# Side-chain recognition between a nanobody and a CI repressor domain protein

The target is a bacteriophage CI repressor N-terminal domain-containing protein from Micrococcales, and the sequence shown may be just one domain of it.

Target sequence: MTNGITPSVEEKIFSRQDLAERYGVPVQTISIWKQKGYGPRSFRAGKYTRYRLSDILAWEESQVDASE

Starting nanobody sequence: QVQLQESGGGLVQAGGSLRLSCAASGRTSPFLYMGWYRQAPGKEREFVATILLTGKTKYADSVKGRFTISRDNAKNTVYLQMNSLKPEDTAVYYCAAGTDPLGLRRPHQEEAYDYWGQGTQVTVSS

A model of the two together, with the target as the first chain:
């Protein structure tokens, strides 16, 4: 039986709704972005899409200077 | 509903200093970027400075070395320390904030900012 690595206790996990609230857009916009390859890296928790705060911050940083 | 409220404007002699503050209410999540714009009479509103959630800053060339932007993310508040003020700095200063990640690429463009304050007058006498 394979044990998964437990995320750090300090790692905040965002739902699609949490991310939509962060960016001030409808939840459907988050889904459309994901389909188009735009937005933070996500992972699956069962049937739900989830986001680690570290991945959100890394993606946001990458948007600051797309030429770098 | 989100509201931005500027404070700290006023009349100051050339060479003097002022510190502007802008407090946000109606939102608990931090803004991805907050900034300052200014508009002198008869001119278009122009970019002054912006600060990202990460702390990275950008300044208009006309204010580099004289103005310093900072933020307190816990209070959703942005500050503008204005030193070595000149008569040319006379304007209404507007606080602005945004959450759309597209604005992270172009934080100097007005279109990136969805929230605006009412403005505070800064007058620099010669």
């Amino acid at each position: 039986m394979t044990n998964g690595i437990t995320p750090s206790v300090e790692e905040k996990i965002f739902s699609r709704q949490d991310l939509a609230e962060r960016y001030g857009v409808p939840v459907q916009t988050i889904s459309i972005w994901k389909q188009k390859g735009y937005g933070p890296r996500s992972f699956r928790a069962g049937k739900y899409t989830r986001y680690r705060l570290s991945d959100i911050l890394a993606w946001e940083e990458s948007q600051v200077d797309a030429s770098e | 509903q989100v509201q931005l409220q500027e404070s700290g404007g006023g009349l100051v002699q050339a060479g003097g200093s002022l510190r502007l503050s802008c407090a946000a209410s109606g939102r608990t999540s931090p803004f991805l970027y907050m900034g300052w714009y200014r508009q002198a009479p008869g001119k278009e509103r122009e970019f002054v400075a912006t600060i990202l959630l990460t702390g990275k800053t950008k300044y208009a060339d006309s204010v580099k070395g004289r103005f310093t932007i900072s933020r307190d993310n816990a209070k959703n508040t942005v500050y503008l320390q204005m030193n070595s003020l000149k008569p040319e700095d006379t304007a209404v200063y507007y606080c602005a904030a945004g959450t759309d990640p597209l604005g992270l690429r172009r934080p100097h463009q007005e279109e990136a900012y969805d929230y605006w304050g009412q403005g505070t007058q800064v007058t620099v006498s010669s």

The site is mostly helical. One side presents the target's R22 and the aromatic residues Y23, W33 and W59, with Y38 in a nearby loop. On the other, nonpolar L57 and V64 sit among the acidic E60, E61 and D65.

In the starting nanobody, R27 and L32 of CDR1 meet the region around target R22, while L52 and K56 of CDR2 rest on target V64. CDR3 spans both sides through T99, P101, L104 and R105. Numbering runs sequentially along each chain and follows no antibody scheme.

Every structure and effect described here comes from comparing computed models, not from measurement. Each design is built on and compared with the current lead, initially the starting nanobody.

## 1. L32R and L52M

For binding to the target, L32R with L52M is predicted to be very harmful. In the current lead, L32 lies against target R22, Y23 and E60, and L52 against V64. The variant cannot be placed with confidence. An arginine at 32 could be repelled by target R22, but its effect cannot be separated from that of the more flexible methionine.

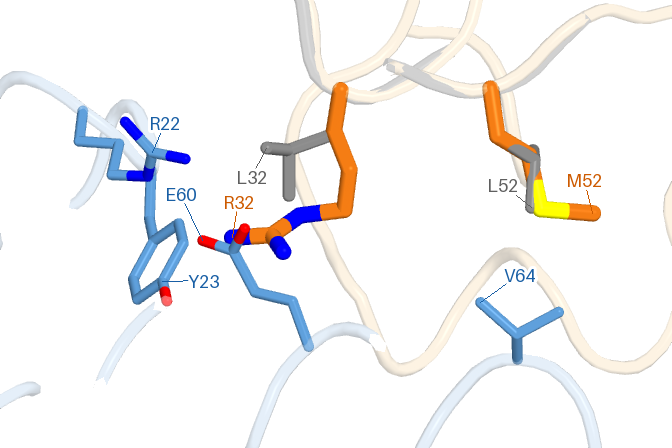
L32R and L52M overlaid on the earlier pose, with old side chains in gray, new ones in orange, and target R22, Y23, E60 and V64 in blue. These views use one predicted model apiece and draw its polar contacts as dashes; the discussion ignores those that don't recur across predictions.

## 2. T99D

Predicted affinity for the T99D variant drops steeply. T99, in CDR3, rests against target Y23 and hydrogen-bonds to its backbone, whereas the variant has no reliable binding geometry. Aspartate lacks both the hydroxyl donor and the methyl group of threonine, and its charge is probably costly to remove from water here.

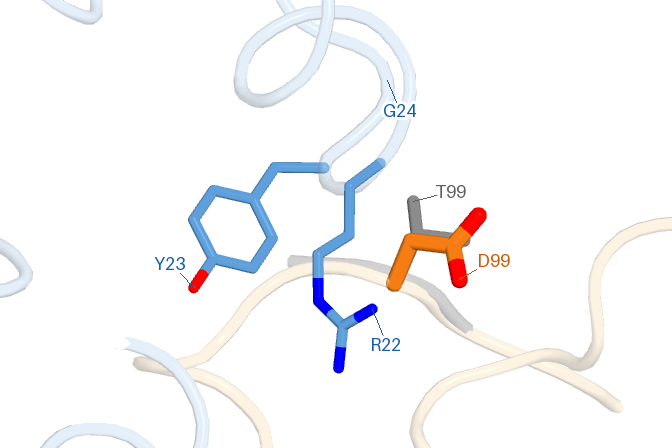
T99D overlaid on the earlier pose, beside target R22, Y23 and G24.

## 3. K56H and L104S

Given K56H and L104S, the variant is expected to fall far short of the current lead in binding. Both original residues touch target V64, and L104 also covers E60 and Q63. No dependable arrangement emerges for the new pair. Serine is too small to replace the nonpolar surface of leucine, a plausible cost, although histidine may contribute too.

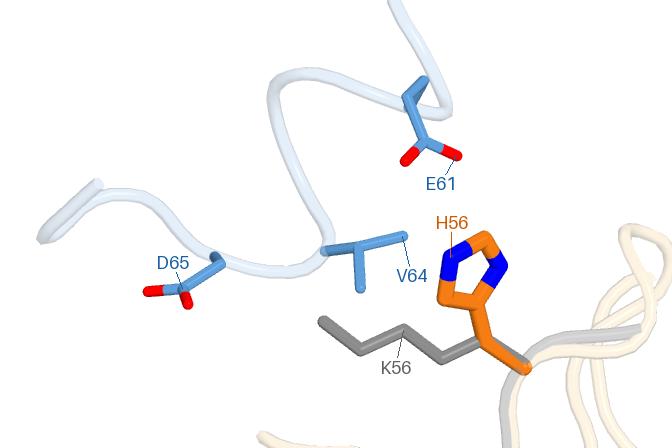
K56H overlaid on the earlier pose, beside target E61, V64 and D65.

## 4. R105G and R106Y

The sequence containing R105G and R106Y, both in CDR3, is modelled as binding more loosely. R105 leans on target A66, while glycine instead makes backbone hydrogen bonds to Q63 and S67. Neither residue at 106 keeps a steady contact. The new bonds may fail to repay the lost packing and the extra flexibility that glycine gives the loop.

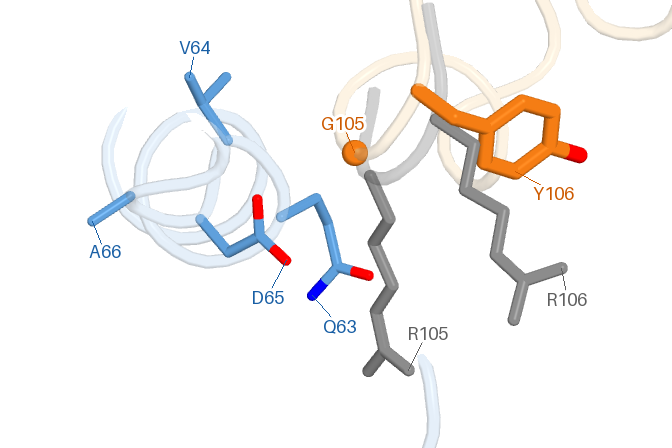
R105G and R106Y with target Q63, V64, D65 and A66.

## 5. L102E and Q109R

Together, L102E and Q109R are predicted to benefit binding. In CDR3, L102 only grazes target Y38, whereas glutamate forms a hydrogen bond with it. Position 109 has no lasting contact before or after. Trading a little-used nonpolar group for a polar partner to tyrosine is a reasonable explanation, though neither change is tested alone. Both are carried forward in the new lead.

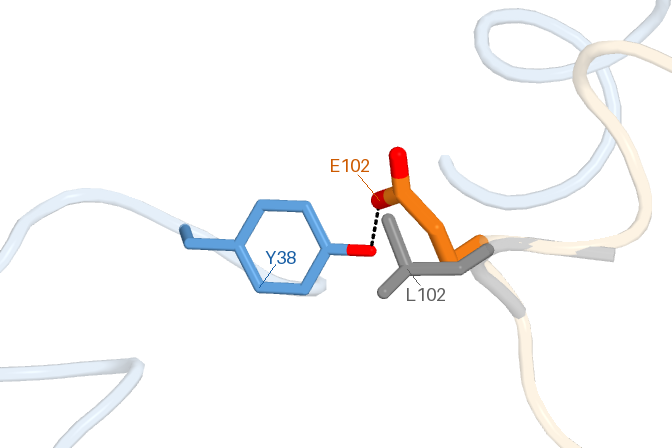
L102E with target Y38.

## 6. K58N and L104W

Computed affinity for the variant with K58N and L104W falls sharply. In the current lead, K58 of CDR2 forms a salt bridge with target D65. The binder's L104 fits against E60, Q63 and V64 and shares a backbone hydrogen bond with D65. The variant's placement is uncertain. Asparagine cannot preserve the charge pair, and tryptophan may be too bulky for the leucine's space, so either could be responsible.

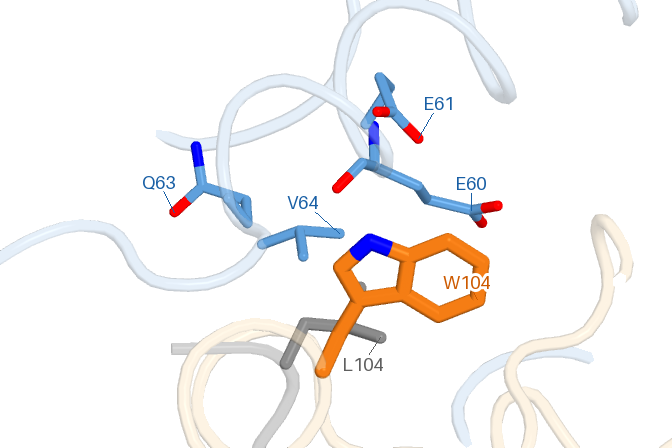
L104W overlaid on the earlier pose, beside target E60, E61, Q63 and V64.

## 7. L52I and T54S

With L52I and T54S in CDR2, the variant is expected to surpass the current lead in binding. Isoleucine keeps the contact with target V64 and adds E61. Where T54 scarcely reaches E61, serine hydrogen-bonds to it and settles against both L57 and E61.

The binder's K56 and K58 also gain packing, although some contacts go, including the salt bridge from K56 to target E61. The altered branching at 52 and smaller residue at 54 may together seat the loop more closely on the helix. This design becomes the current lead.

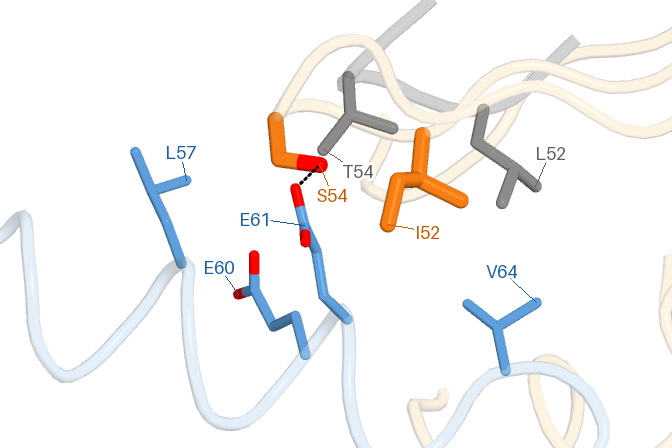
L52I and T54S with target L57, E60, E61 and V64.

## 8. S54E and P107K

The sequence carrying S54E and P107K is predicted to bind far more loosely. Glutamate at 54 still touches target L57 and E61, but it loses the serine's hydrogen bond and brings a negative charge against E60. In CDR3, proline and lysine at 107 both make only glancing contact. Repulsion at 54 is the more evident explanation, though this pair does not isolate it.

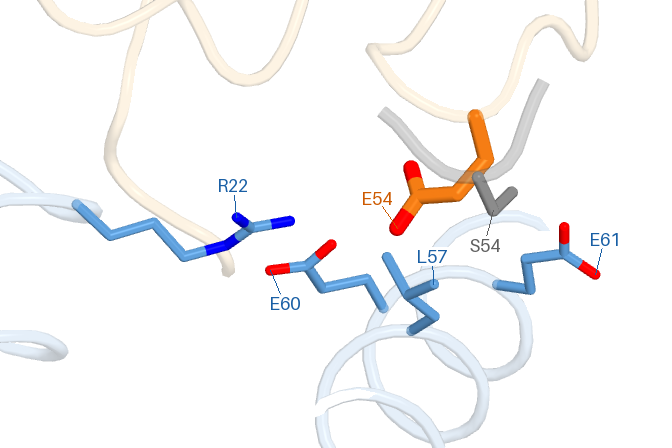
S54E with target R22, L57, E60 and E61.

## 9. L53E and R106K

For target binding, L53E with R106K is computed to be strongly detrimental. L53, in CDR2, brushes target R22, L57 and E60, and glutamate there gains a salt bridge with R22. Lysine at 106 loses a faint contact with target S67, and binder R27 loses a hydrogen bond to the backbone of E21. The contacts do not readily explain so large a decline, although the nearby acidic E60 may offset the new charge pair.

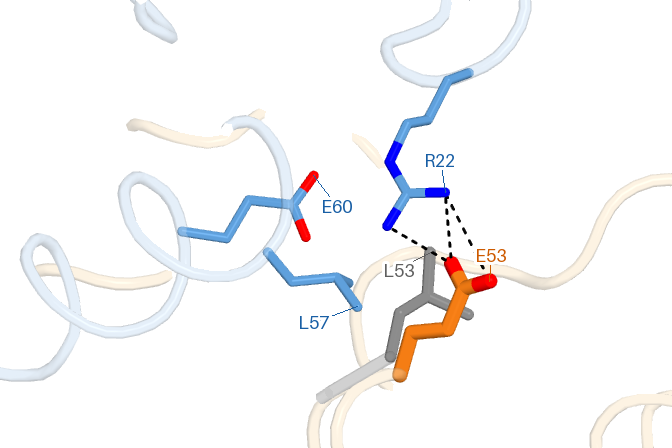
L53E with target R22, L57 and E60.

## 10. P101F and E102Y

Predicted affinity for the variant with P101F and E102Y goes down by a wide margin. P101, in CDR3, nestles among target Y23, W33 and W59, while the backbone of E102 hydrogen-bonds to Y38. The variant yields no trustworthy pose. Proline's compact ring suits aromatic faces and restrains the backbone, so two large aromatic replacements may crowd the site or reshape the loop.

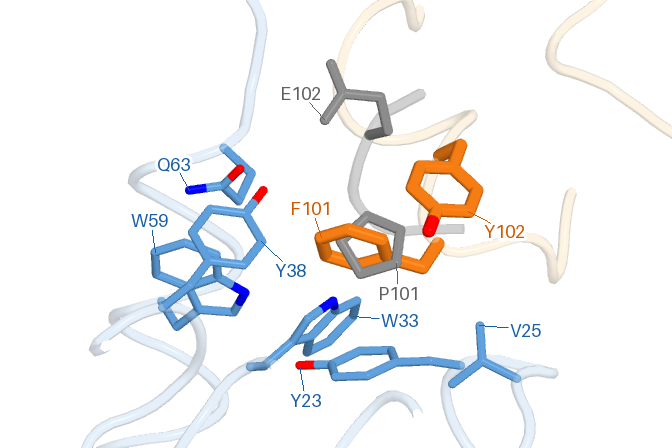
P101F and E102Y with target Y23, V25, W33, Y38, W59 and Q63.

## 11. K56F and T99D

Given K56F and T99D, binding is expected to fall well below that of the current lead. There, K56 lies along target E61 and V64, and T99 holds the backbone of Y23. The new contacts cannot be assigned reliably. T99D alone is very damaging in design 2 and could account for this result, which leaves the effect of phenylalanine unknown.

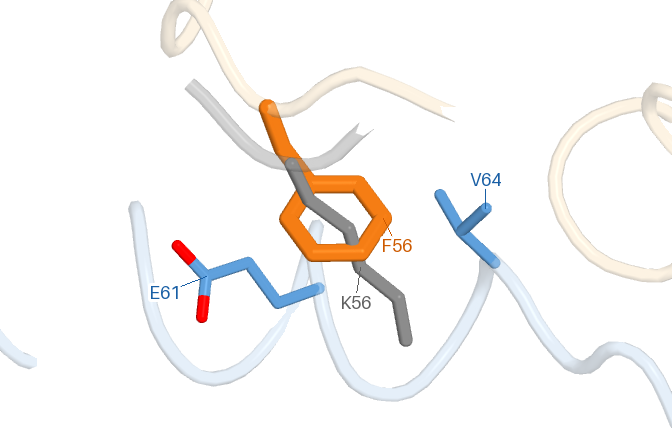
K56F with target E61 and V64.

## 12. P107V

The sequence containing P107V is modelled as binding more tightly. This CDR3 proline only skims target V64 and D65, and valine has no steady contact at all, so the benefit appears indirect. Binder I52 gains contact with target E60, and K56 replaces K58 as the salt-bridge partner of D65, while L104 loses its backbone bond to that residue. Releasing proline's constraint may let the loops settle differently. P107V is kept in the current lead.

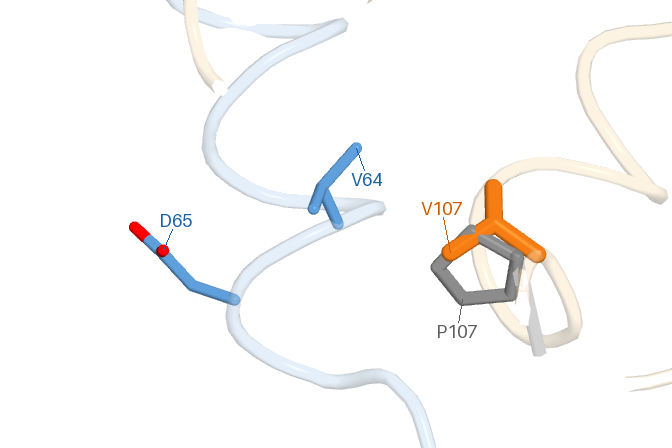
P107V with target V64 and D65.

## 13. S54D

For binding to the target, S54D is predicted to be severely harmful. Serine's packing against target L57 and E61 and its hydrogen bond to E61 give way to two carboxylates in close proximity. The neighbouring binder residues I52 and K56 also lose packing on E61. This single change agrees with design 8 and supports the inference that the acidic helix repels a negative charge at 54.

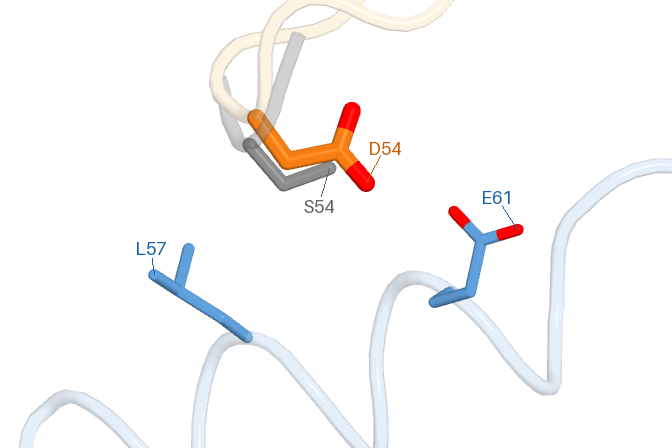
S54D with target L57 and E61.

## 14. G98P and T99D

Modelled affinity for the variant with G98P and T99D decreases greatly. Position 98 of CDR3 has no steady target contact in either form. Aspartate at 99 gives up both interactions with target Y23, and binder P101 leaves that tyrosine while gaining contacts with V25 and Y38. The shift suggests that T99 helps position the loop, although proline at 98 may also distort it.

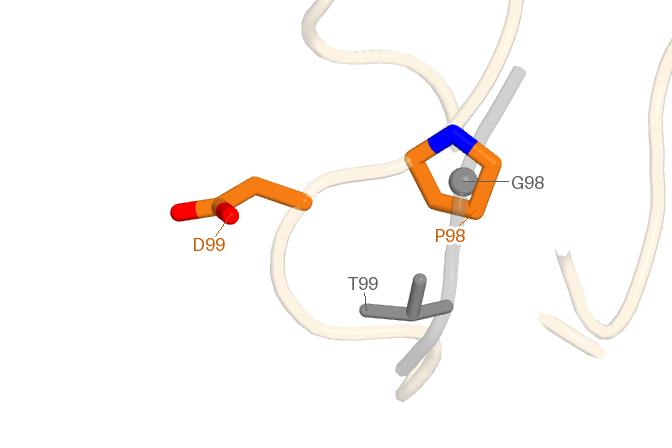
G98P and T99D, with the earlier binder overlaid on the new pose.

## 15. I52R

With I52R, the variant is expected to trail far behind the current lead in binding. Isoleucine contacts target E60, E61 and V64. Arginine retains only V64 of these and reaches E68 for a salt bridge, while binder L53 and S54 lose their packing. A positive charge complements this acidic region in principle, but the long side chain seems to unseat CDR2.

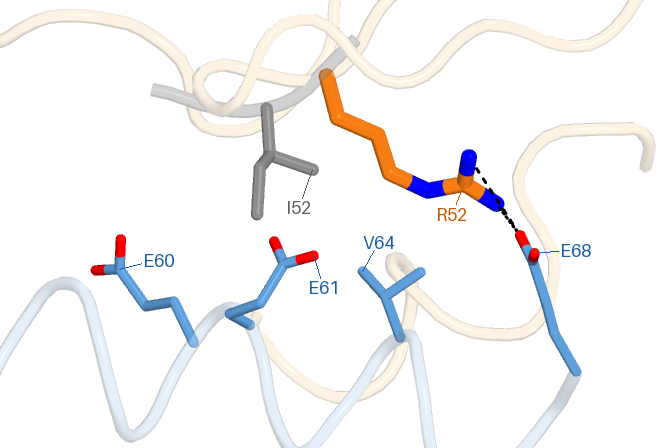
I52R with target E60, E61, V64 and E68.

## 16. K56H

The sequence bearing K56H is predicted to bind more loosely. Histidine preserves the packing against target E61 and V64, but the salt bridge with D65 becomes a hydrogen bond. A shorter, mostly neutral side chain is probably a poorer partner for aspartate than lysine is.

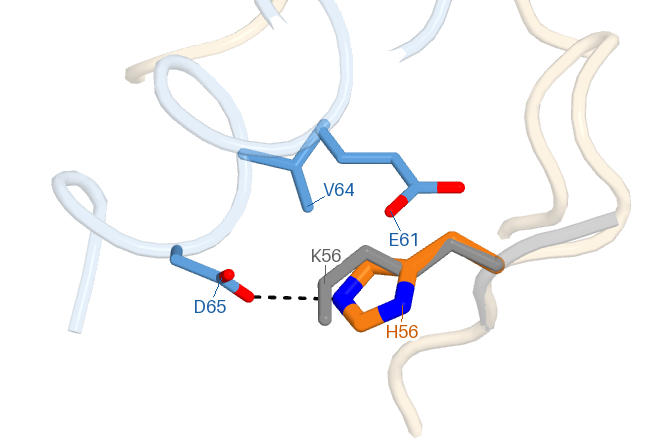
K56H with target E61, V64 and D65.

## 17. K56F and T99D with V107 present

Applied to the current lead, K56F and T99D are computed to be very harmful to binding. Phenylalanine still lies on target E61 and V64 but cannot pair with D65. Aspartate at 99 hardly reaches Y23 and loses the bond to its backbone. Binder R27 and S54 also lose hydrogen bonds. As in design 11, T99D may be enough to explain the decline, and neither change is kept.

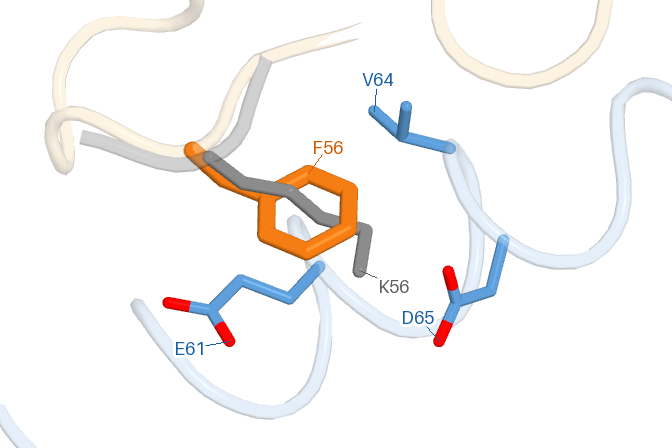
K56F with target E61, V64 and D65.

## The resulting design and what the target favors

Design 12 ranks highest in the series. It carries L52I, T54S, L102E, P107V and Q109R, its interface is modelled with confidence, and its predicted binding is far better than that of the starting nanobody.

Final sequence: QVQLQESGGGLVQAGGSLRLSCAASGRTSPFLYMGWYRQAPGKEREFVATIILSGKTKYADSVKGRFTISRDNAKNTVYLQMNSLKPEDTAVYYCAAGTDPEGLRRVHREEAYDYWGQGTQVTVSS

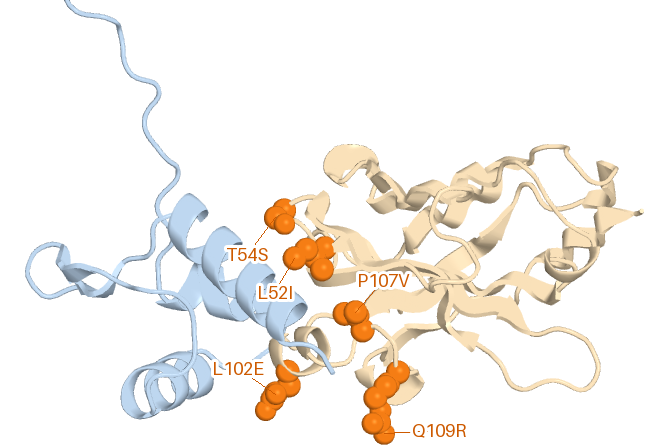
The whole final complex, with the target in pale blue, the binder in pale orange and the side chains that differ from the start as orange spheres.

On the aromatic side of the site, the predictions favor compact CDR3 residues: threonine at 99 to bond with the backbone of target Y23, and proline at 101 to fit among Y23, W33 and W59. Leucines at binder positions 32 and 104 extend the packing to target E60, Q63 and V64. Among these positions, only 99 is tested alone. Glutamate at 102 belongs to a favored pair of changes, though in the final model it meets target Y38 through its backbone. Valine is preferred to proline at 107, apparently for its effect on loop shape.

Along the acidic helix, the predictions favor a branched nonpolar residue at binder position 52, a small neutral hydrogen-bond donor at 54, and lysine at 56 to pair with target D65. They argue against acidic residues at 54 and 99, arginine at 52 and histidine at 56. With less certainty, they also disfavor arginine at 32, glutamate at 53 and large changes of size at 101 or 104. A new salt bridge does not by itself improve predicted binding, and charge appears to serve best where the close fit of the loops is preserved.